# Side-chain requirements for a minibinder against a Cytophagales RES domain protein

A binder covering a largely nonpolar patch must fit its side chains closely while accommodating the polar groups around it. The site on this RES domain-containing protein from Cytophagales posed that problem, with aliphatic helix and loop residues lying alongside charged ones. All structures and binding outcomes here were computational predictions, not assay measurements.

Target sequence: MLMYRLVQAAFRHEPLSGEGAARYGGRWNPKGVSLLYTTESPALSLLEILVHLNLNRIPEYFLVTLEVPDSMRTYRSEDLPKGWQSVGNAHPLPSQTFLLEWLMRPDRLLVEVPSAILPIMSNYLINPRHPLFSDCRVVNSELLAIDERLYDAGRR

Starting binder sequence: SSELDKEMRRVVKKAASEIREAEKEGGDSAEGTFRIVQAMGNIVAGMVKDVKAGNKKGLERYVEIIRENFADDEKILAILELMASMLLPAFAN

Predicted structure:
């Protein structure tokens, strides 16, 4: 199965690292828990990054394409807890609590969830604790061309 | 055709209004940024539907309408043009 991820150019040599998610937490993982966030589409991968950025300071990214084993559980919007799409500082987030057992003891390599930003498309959450994680491989990595209108004085 | 064009314009104009409101109300906050990106996501959803339907002309028409409605917001325009360019390879042979 093909999946997409934007990786900052400074970290292009570690495209399968879940360390950013572990350090900062994410919608689906608390701080201290590694999780690899990927998307159904290259365009969705950009949307997912932009919500966490200063839109005046967009870093340089590589678009990484992954081939991932088909070991998946799917959740639709109606399967998810109330408040899973919320933006806020309350912790733990409902989405983090919902996946916690799988995060710690994965019975599947990955979980498919709707994007909070674009629910007609999916994010794929890949669990580094699962034995099949070592079978994930990068099949393409290319510099995302960024228009000069997106460059700012602080971009470097 | 005419009905599809009307829907594309409605989607883009609504998103443009939402982005302008979020920028006025503190677009640099986490909440404001999420609102801006979500509004852009609504446009992208329309473009993705055209890609899934094999409708390259529809995607190209979205880009034209985006340019009309975001001419005075170069950053948002550049982001939306980038997203459209990321969708175009789906039509390449």
């Amino acid at each position: 199965m093909l999946m997409y991820r934007l990786v900052q150019a400074a970290f292009r040599h570690e495209p399968l690292s879940g360390e950013g998610a572990a350090r900062y937490g994410g919608r689906w993982n608390p701080k201290g828990v590694s999780l690899l966030y990927t998307t159904e589409s290259p365009a969705l991968s950009l949307l997912e990054i932009l919500v966490h950025l200063n839109l005046n300071r967009i870093p340089e990214y590589f678009l990484v394409t992954l081939e991932v084993p088909d070991s998946m559980r799917t959740y639709r919007s109606e399967d998810l807890p109330k408040g899973w799409q919320s933006v806020g500082n309350a912790h733990p987030l409902p989405s983090q609590t919902f996946l916690l057992e799988w995060l710690m003891r994965p019975d599947r390599l990955l979980v498919e969830v709707p994007s909070a930003i674009l629910p007609i498309m999916s994010n794929y959450l890949i669990n580094p604790r699962h034995p099949l994680f070592s079978d994930c491989r990068v099949v393409n990595s290319e510099l995302l061309a960024i228009d000069e209108r997106l460059y700012d004085a602080g971009r470097r | 055709s005419s009905e599809l064009d009307k829907e594309m314009r409605r989607v883009v104009k609504k998103a443009a209004s939402e982005i302008r409101e979020a920028e006025k109300e503190g677009g640099d906050s986490a909440e404001g940024t999420f609102r801006i990106v979500q509004a852009m996501g609504n446009i992208v959803a329309g473009m993705v539907k055209d890609v899934k339907a094999g409708n390259k002309k529809g995607l190209e028409r979205y880009v034209e309408i985006i340019r009309e409605n975001f001419a005075d917001d170069e950053k948002i325009l550049a982001i939306l043009e980038l997203m459209a360019s990321m969708l175009l390879p789906a039509f390449a042979n």

The 93-residue binder contacted the target through its helices 2 and 4. Each variant was made from, and compared with, the best design so far, called the parent.

## Helix 2 and the adjoining helix 4 face

The first variant carried Thr33Arg, replacing a threonine that rested against target Val51. The predicted result was a gain in affinity. Arg33 hydrogen-bonded to the Val51 backbone, and binder Phe34 and Ala45 gained contacts with target Ile117 and Leu118. Either the bond or the added packing may have helped. This variant became the parent.

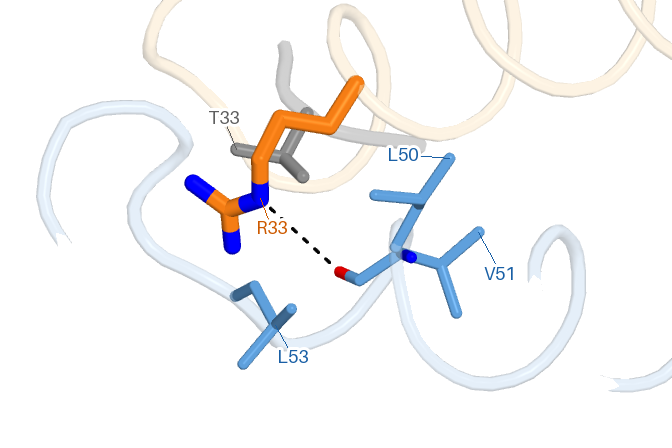
Thr33Arg near target Leu50, Val51 and Leu53, with the old side chain gray, the new one orange and target residues blue. These views use one predicted model apiece and draw its polar contacts as dashes; only those that persist from model to model count as bonds in the text.

Val48Glu, Ala78Leu and Met83Leu came together. Val48 had touched target Met121; Ala78, target Asp147, Arg149 and Leu150; and Met83, target Ala43, Leu46 and Leu47. Following these substitutions, the binder was expected to bind more tightly. All three positions kept their partners, and Glu48 added a hydrogen bond to target Ser41, although binder Glu81 lost its salt bridge to Arg149. Fuller packing by Leu78 was plausible, but no substitution was tested alone. This variant became the parent.

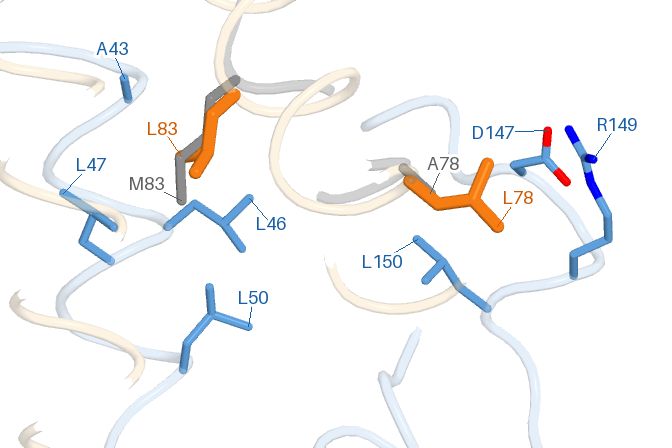
Met83Leu and Ala78Leu with target Ala43, Leu46, Leu47, Asp147, Arg149 and Leu150.

Phe34Met, Val44Trp and Leu87Arg replaced residues contacting, respectively, the target's Val87/Ala116/Ile117 cluster, Leu47 and Ala43. The set was predicted to disfavor complex formation. Met34 lost Ala116, Trp44 lay against target Ala43, Leu118 and Met121, and Arg87 only grazed target Pro42. Binder Glu48 lost both partners, suggesting crowding by the indole. The parent was retained.

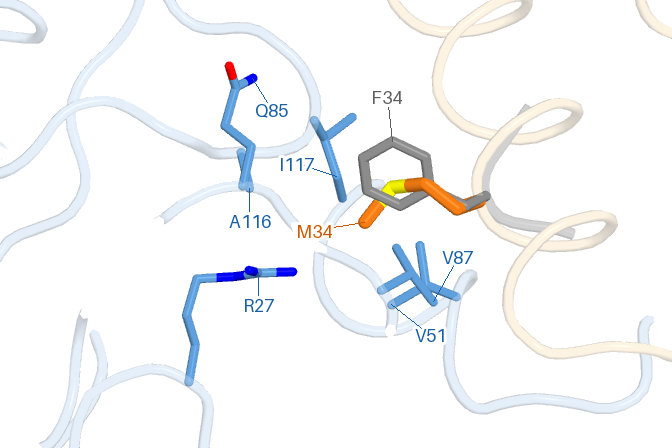
Phe34Met beside target Val87, Ala116 and Ile117.

## The margins of helix 4

Glu74Gln removed a charge paired with target Arg149. The prediction was no real difference in affinity. Gln74 scarcely reached the arginine, so the salt bridge apparently contributed little, as is common where water competes for charges. The parent stood.

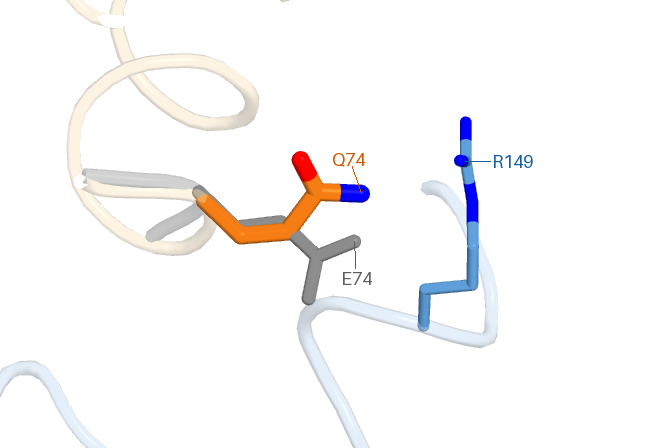
Glu74Gln beside target Arg149.

Leu88Met altered a binder residue with no persistent target contact. Afterward, the binder was expected to bind as tightly as the parent. Methionine also stayed clear of the target, which probably explained the indifference, and was not kept.

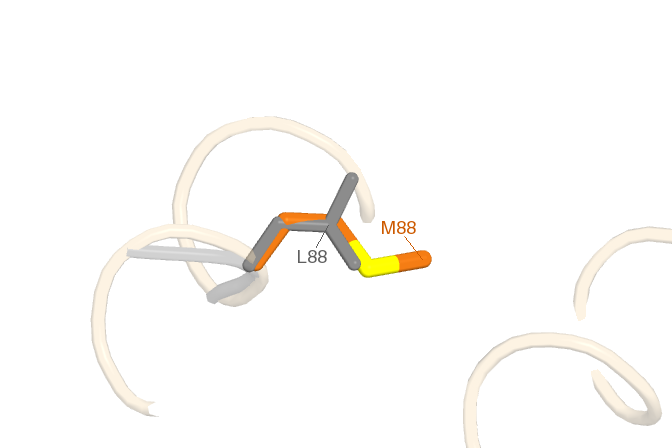
Leu88Met, with no target residue near enough to be drawn.

## The Val51–Ile58 segment and the helix 4 contact patch

Arg33Thr, Glu48Gln and Lys75Ile replaced hydrogen-bonding partners of target Val51, Ser41 and Asn56; Lys75 also lay against target Leu55. In the model, the set left complex formation unaffected. Thr33 returned to packing against Val51, Gln48 preserved the Ser41 bond, and Ile75 moved to target Ala153. Position 48 apparently needed no charge. The reversion's neutrality was unexplained, though the other substitutions may have compensated. None was kept.

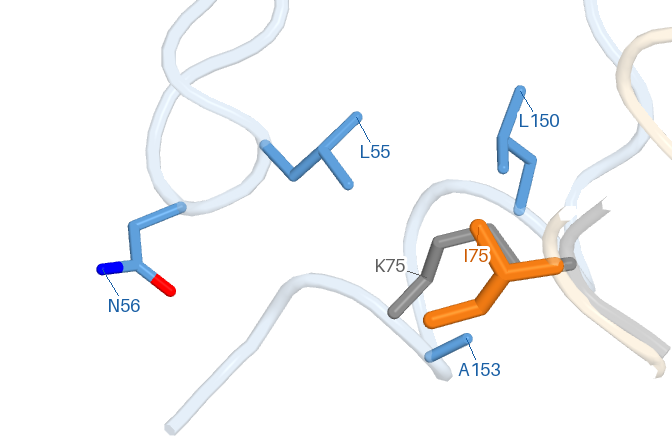
Lys75Ile near target Leu55, Asn56, Leu150 and Ala153.

Val44Leu, Glu74Asp and Ile79Gln changed residues touching, respectively, target Leu47, Arg149 and the Leu55/Ile58/Leu150 cluster. The computed affinity was essentially unchanged. Leu44 added target Ala43, Asp74 lost its salt bridge, and Gln79 met target Leu50 while hydrogen-bonding to Asn54 and the Leu55 backbone. These new contacts may have offset lost packing. The parent remained.

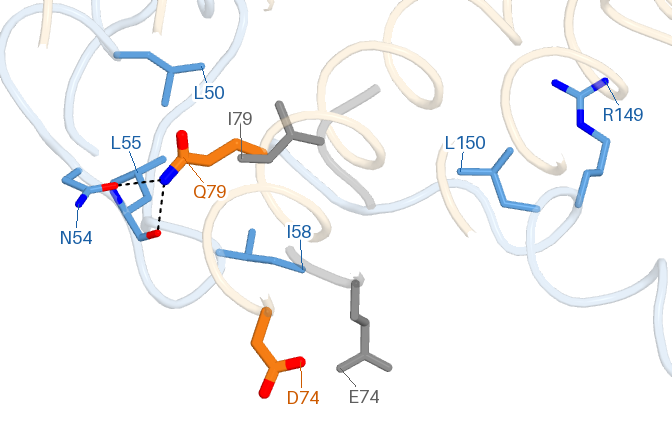
Ile79Gln and Glu74Asp with target Leu50, Asn54, Leu55, Ile58 and Arg149.

Glu31Lys, Leu82Tyr and Leu83Val were combined. Glu31 had touched target Val87; Leu82, target Leu46 and Leu144; and Leu83, target Ala43, Leu46 and Leu47. Following these changes, weaker binding was predicted. Lys31 and Val83 made only marginal contact, Tyr82 shifted to target Ala145 and Ile146, and binder Leu78 lost all three partners. Enlarging one leucine while shortening its neighbor probably upset the seating of helix 4. The variant was dropped.

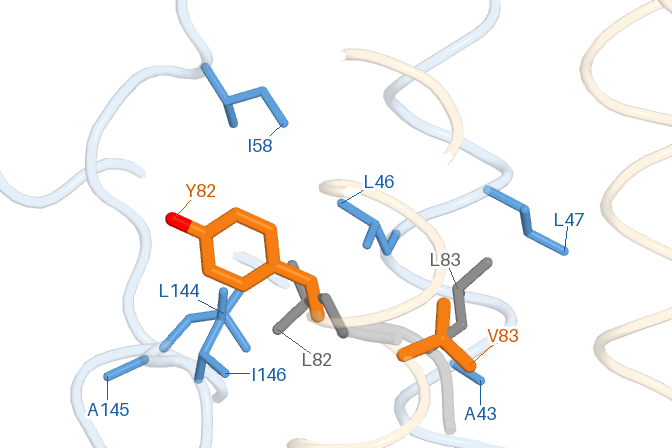
Leu82Tyr and Leu83Val among target Ala43, Leu46, Leu47, Leu144, Ala145 and Ile146.

Arg33Lys, Ala45Leu and Leu87Phe replaced residues contacting the target's Val51 backbone, Leu118 and Ala43, respectively. The set was predicted to leave complex formation unaffected. Lys33 bonded to the target Leu53 backbone, Phe87 kept Ala43, and Leu45 extended to target Ile120 and Met121. Binder Glu48 lost its contacts and approached the like-charged target Glu40, perhaps canceling any benefit. The parent stood.

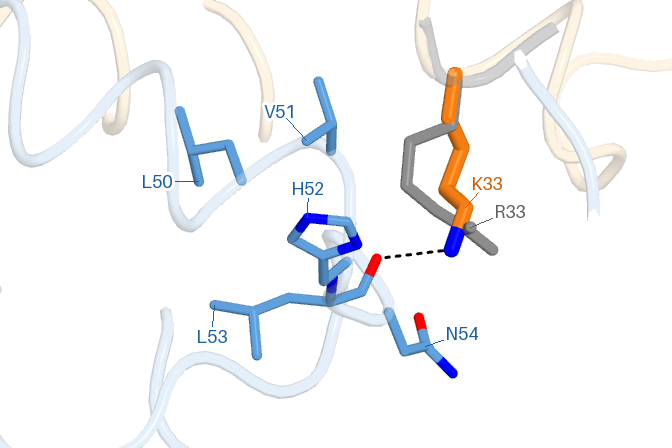
Arg33Lys beside target Leu50, Val51, Leu53 and Asn54.

Arg33Met, Ile79Lys and Leu83Tyr changed the partners of the target's Val51 backbone, Leu55/Ile58/Leu150 cluster and Ala43/Leu46/Leu47 patch, respectively. The prediction was a large loss in affinity. The binder shifted: Met33 only brushed Val51, Lys79 lost Ile58 and Leu150, Tyr83 lost Leu46, and binder Val37 left target Leu47 and Leu50. A charge and a bulky ring among aliphatic residues were plausible, inseparable causes. The variant was discarded.

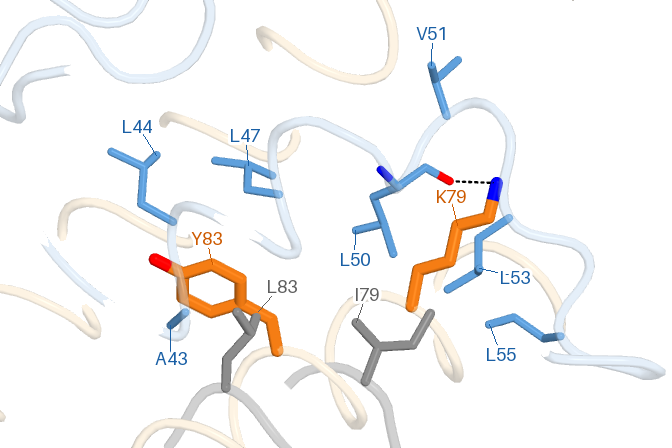
Leu83Tyr and Ile79Lys near target Ala43, Leu47, Leu50 and Leu55.

## Helix 2 and the Val87 and Ala116–Ile120 loops

Arg33Ile alone removed the hydrogen-bond donor to the target Val51 backbone. Following this substitution, binding was expected to match the parent's. Ile33 lay against Val51, suggesting that nonpolar contact could replace the bond. Arginine was retained.

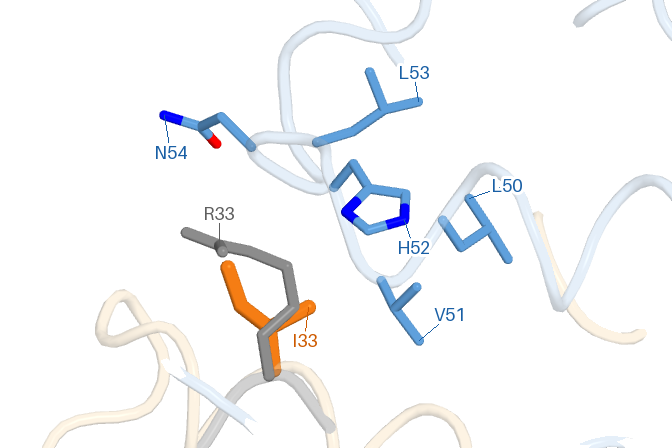
Arg33Ile beside target Leu50, Val51 and Leu53.

Ala30Gln, Met40Ser and Ile76Arg altered residues that only skimmed target Gly88, Leu47/Leu50 and Leu55, respectively. The model indicated no effect on complex formation. Gln30 reached target Val87, while Ser40 and Arg76 remained marginal, which probably explained why polar groups were tolerated. None was carried forward.

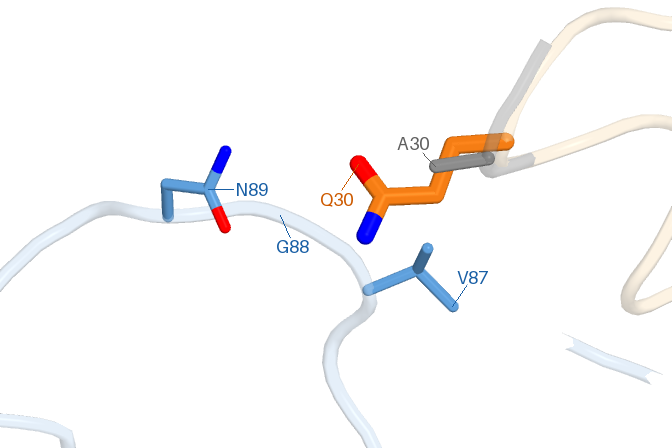
Ala30Gln near target Val87, Gly88 and Asn89.

Ala45Val enlarged a binder residue resting on target Leu118. The predicted affinity showed no real difference. Val45 kept the same partner, so there seemed to be room for the extra methyl groups but little reward. Alanine stayed.

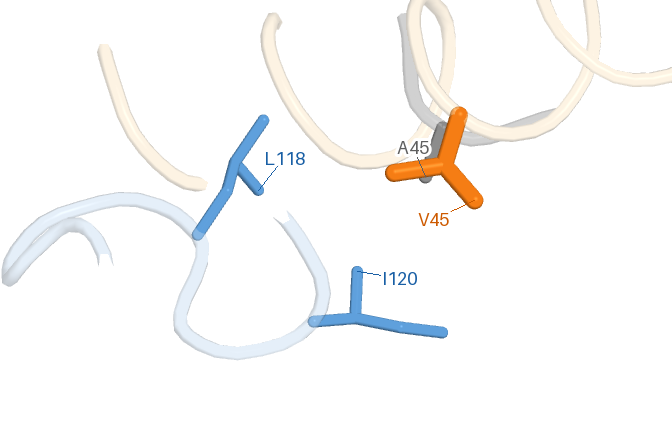
Ala45Val beside target Leu118 and Ile120.

## The span between target Ser41 and Ile58

Gly41Asp, Glu48Arg and Ile79Val came together. Binder Gly41 had lain close to target Leu47 and Leu118, Glu48 had engaged target Ser41 and Met121, and Ile79 had contacted target Leu55, Ile58 and Leu150. Following these substitutions, far weaker binding was predicted. No reliable binding arrangement emerged, so contacts could not explain the result. Forcing a carboxylate between leucines was one possible cause, alongside the charge reversal and shortened isoleucine. The parent was retained.

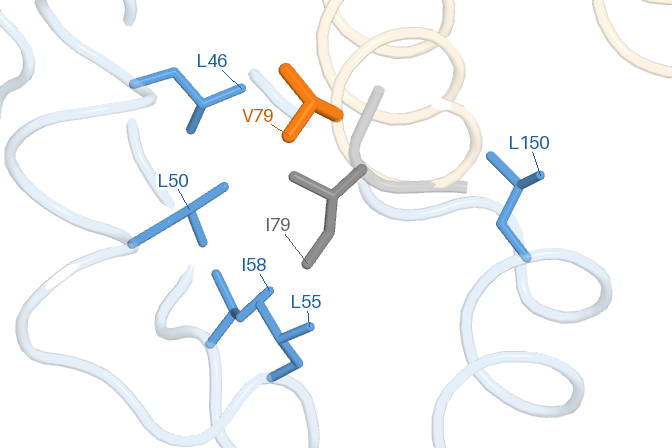
Ile79Val with target Leu46, Leu50, Leu55, Ile58 and Leu150.

## The interface rim and the Leu47–Val51 surface

Glu31Trp, Lys75Tyr and Met86Ile replaced residues contacting, respectively, target Val87, Leu55/Asn56 and a pocket of Pro42, Ala43, Leu46, Leu63 and Leu144. The set was predicted to leave complex formation unaffected. Trp31 kept Val87, Tyr75 traded Asn56 for target Leu150, Ala153 and Gly154, and Ile86 lost Leu46. Gains and losses may have balanced. The parent remained.

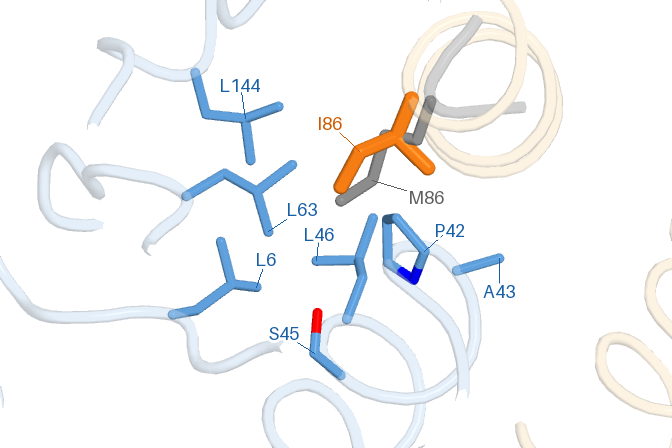
Met86Ile among target Pro42, Ala43, Leu46, Leu63 and Leu144.

Val37Ile lengthened a residue nested among target Leu47, Leu50, Val51 and Ile117. The computed affinity was about the same. Ile37 kept all four partners, suggesting that valine already filled the site adequately, and valine was retained.

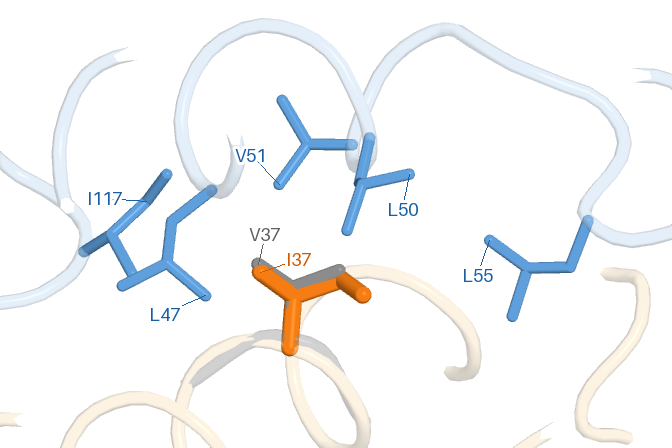
Val37Ile among target Leu47, Leu50, Val51 and Ile117.

Glu31Asn, Phe34Gln and Ala45Ile changed residues touching target Val87, Val87/Ala116/Ile117 and Leu118, respectively. Afterward, the binder was expected to bind as tightly as the parent. Asn31 and Gln34 largely disengaged, while Ile45 added target Ile120. Either that contact compensated or the phenyl ring mattered less than its contacts implied. The variant was not adopted.

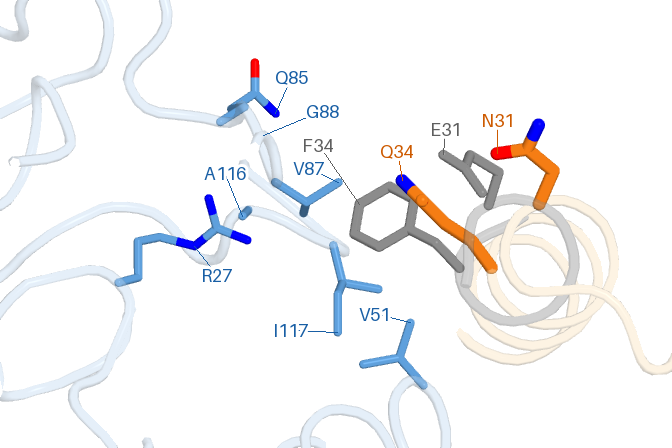
Phe34Gln and Glu31Asn near target Val51, Val87, Ala116 and Ile117.

Met40Phe replaced a residue in slight contact with target Leu47 and Leu50. In the model, complex formation was unaffected. Phe40 settled against Leu50, while binder Arg33 lost its hydrogen bond, possibly an even exchange. Methionine stayed.

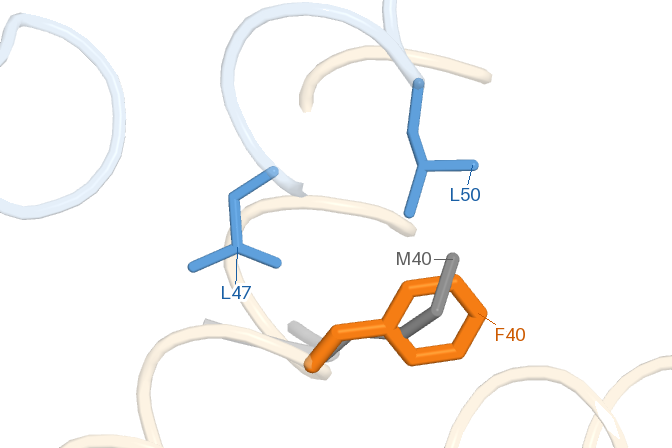
Met40Phe beside target Leu47 and Leu50.

## The final design and the site's preferences

The best design carried Thr33Arg, Val48Glu, Ala78Leu and Met83Leu. It had a confidently modeled interface and was predicted to bind far better than the starting design.

Final binder sequence: SSELDKEMRRVVKKAASEIREAEKEGGDSAEGRFRIVQAMGNIVAGMEKDVKAGNKKGLERYVEIIRENFADDEKILLILELLASMLLPAFAN

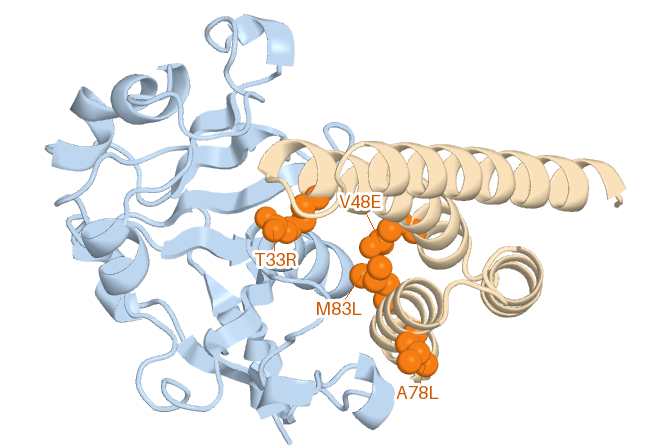
The final complex, with the target pale blue, the binder pale orange and side chains differing from the start as orange spheres.

The predictions favored medium-sized nonpolar side chains at the center. On binder helix 2, these were valine or isoleucine at 37 and valine or leucine at 44, both against target Leu47. On helix 4, Leu78, Ile79, Leu82, Leu83 and Met86 covered the surface around target Ala43, Leu46, Leu144 and Leu150, although hydrogen-bonding glutamine at 79 and isoleucine at 86 were tolerated in combinations.

Toward the edges, the predictions accepted arginine or isoleucine at binder position 33, facing target Val51, and glutamate or glutamine at 48, bonding to target Ser41. Binder positions 31, 40, 45, 74 and 75 accommodated varied side chains without predicted gain.

The disfavored variants placed large aromatics at binder positions 44, 82 or 83, shortened Ile79 or Leu83, reversed the charge at 48, or introduced charges at 41, 79 or 87. Each carried several substitutions, so the predictions argued against these combinations without establishing any single cause.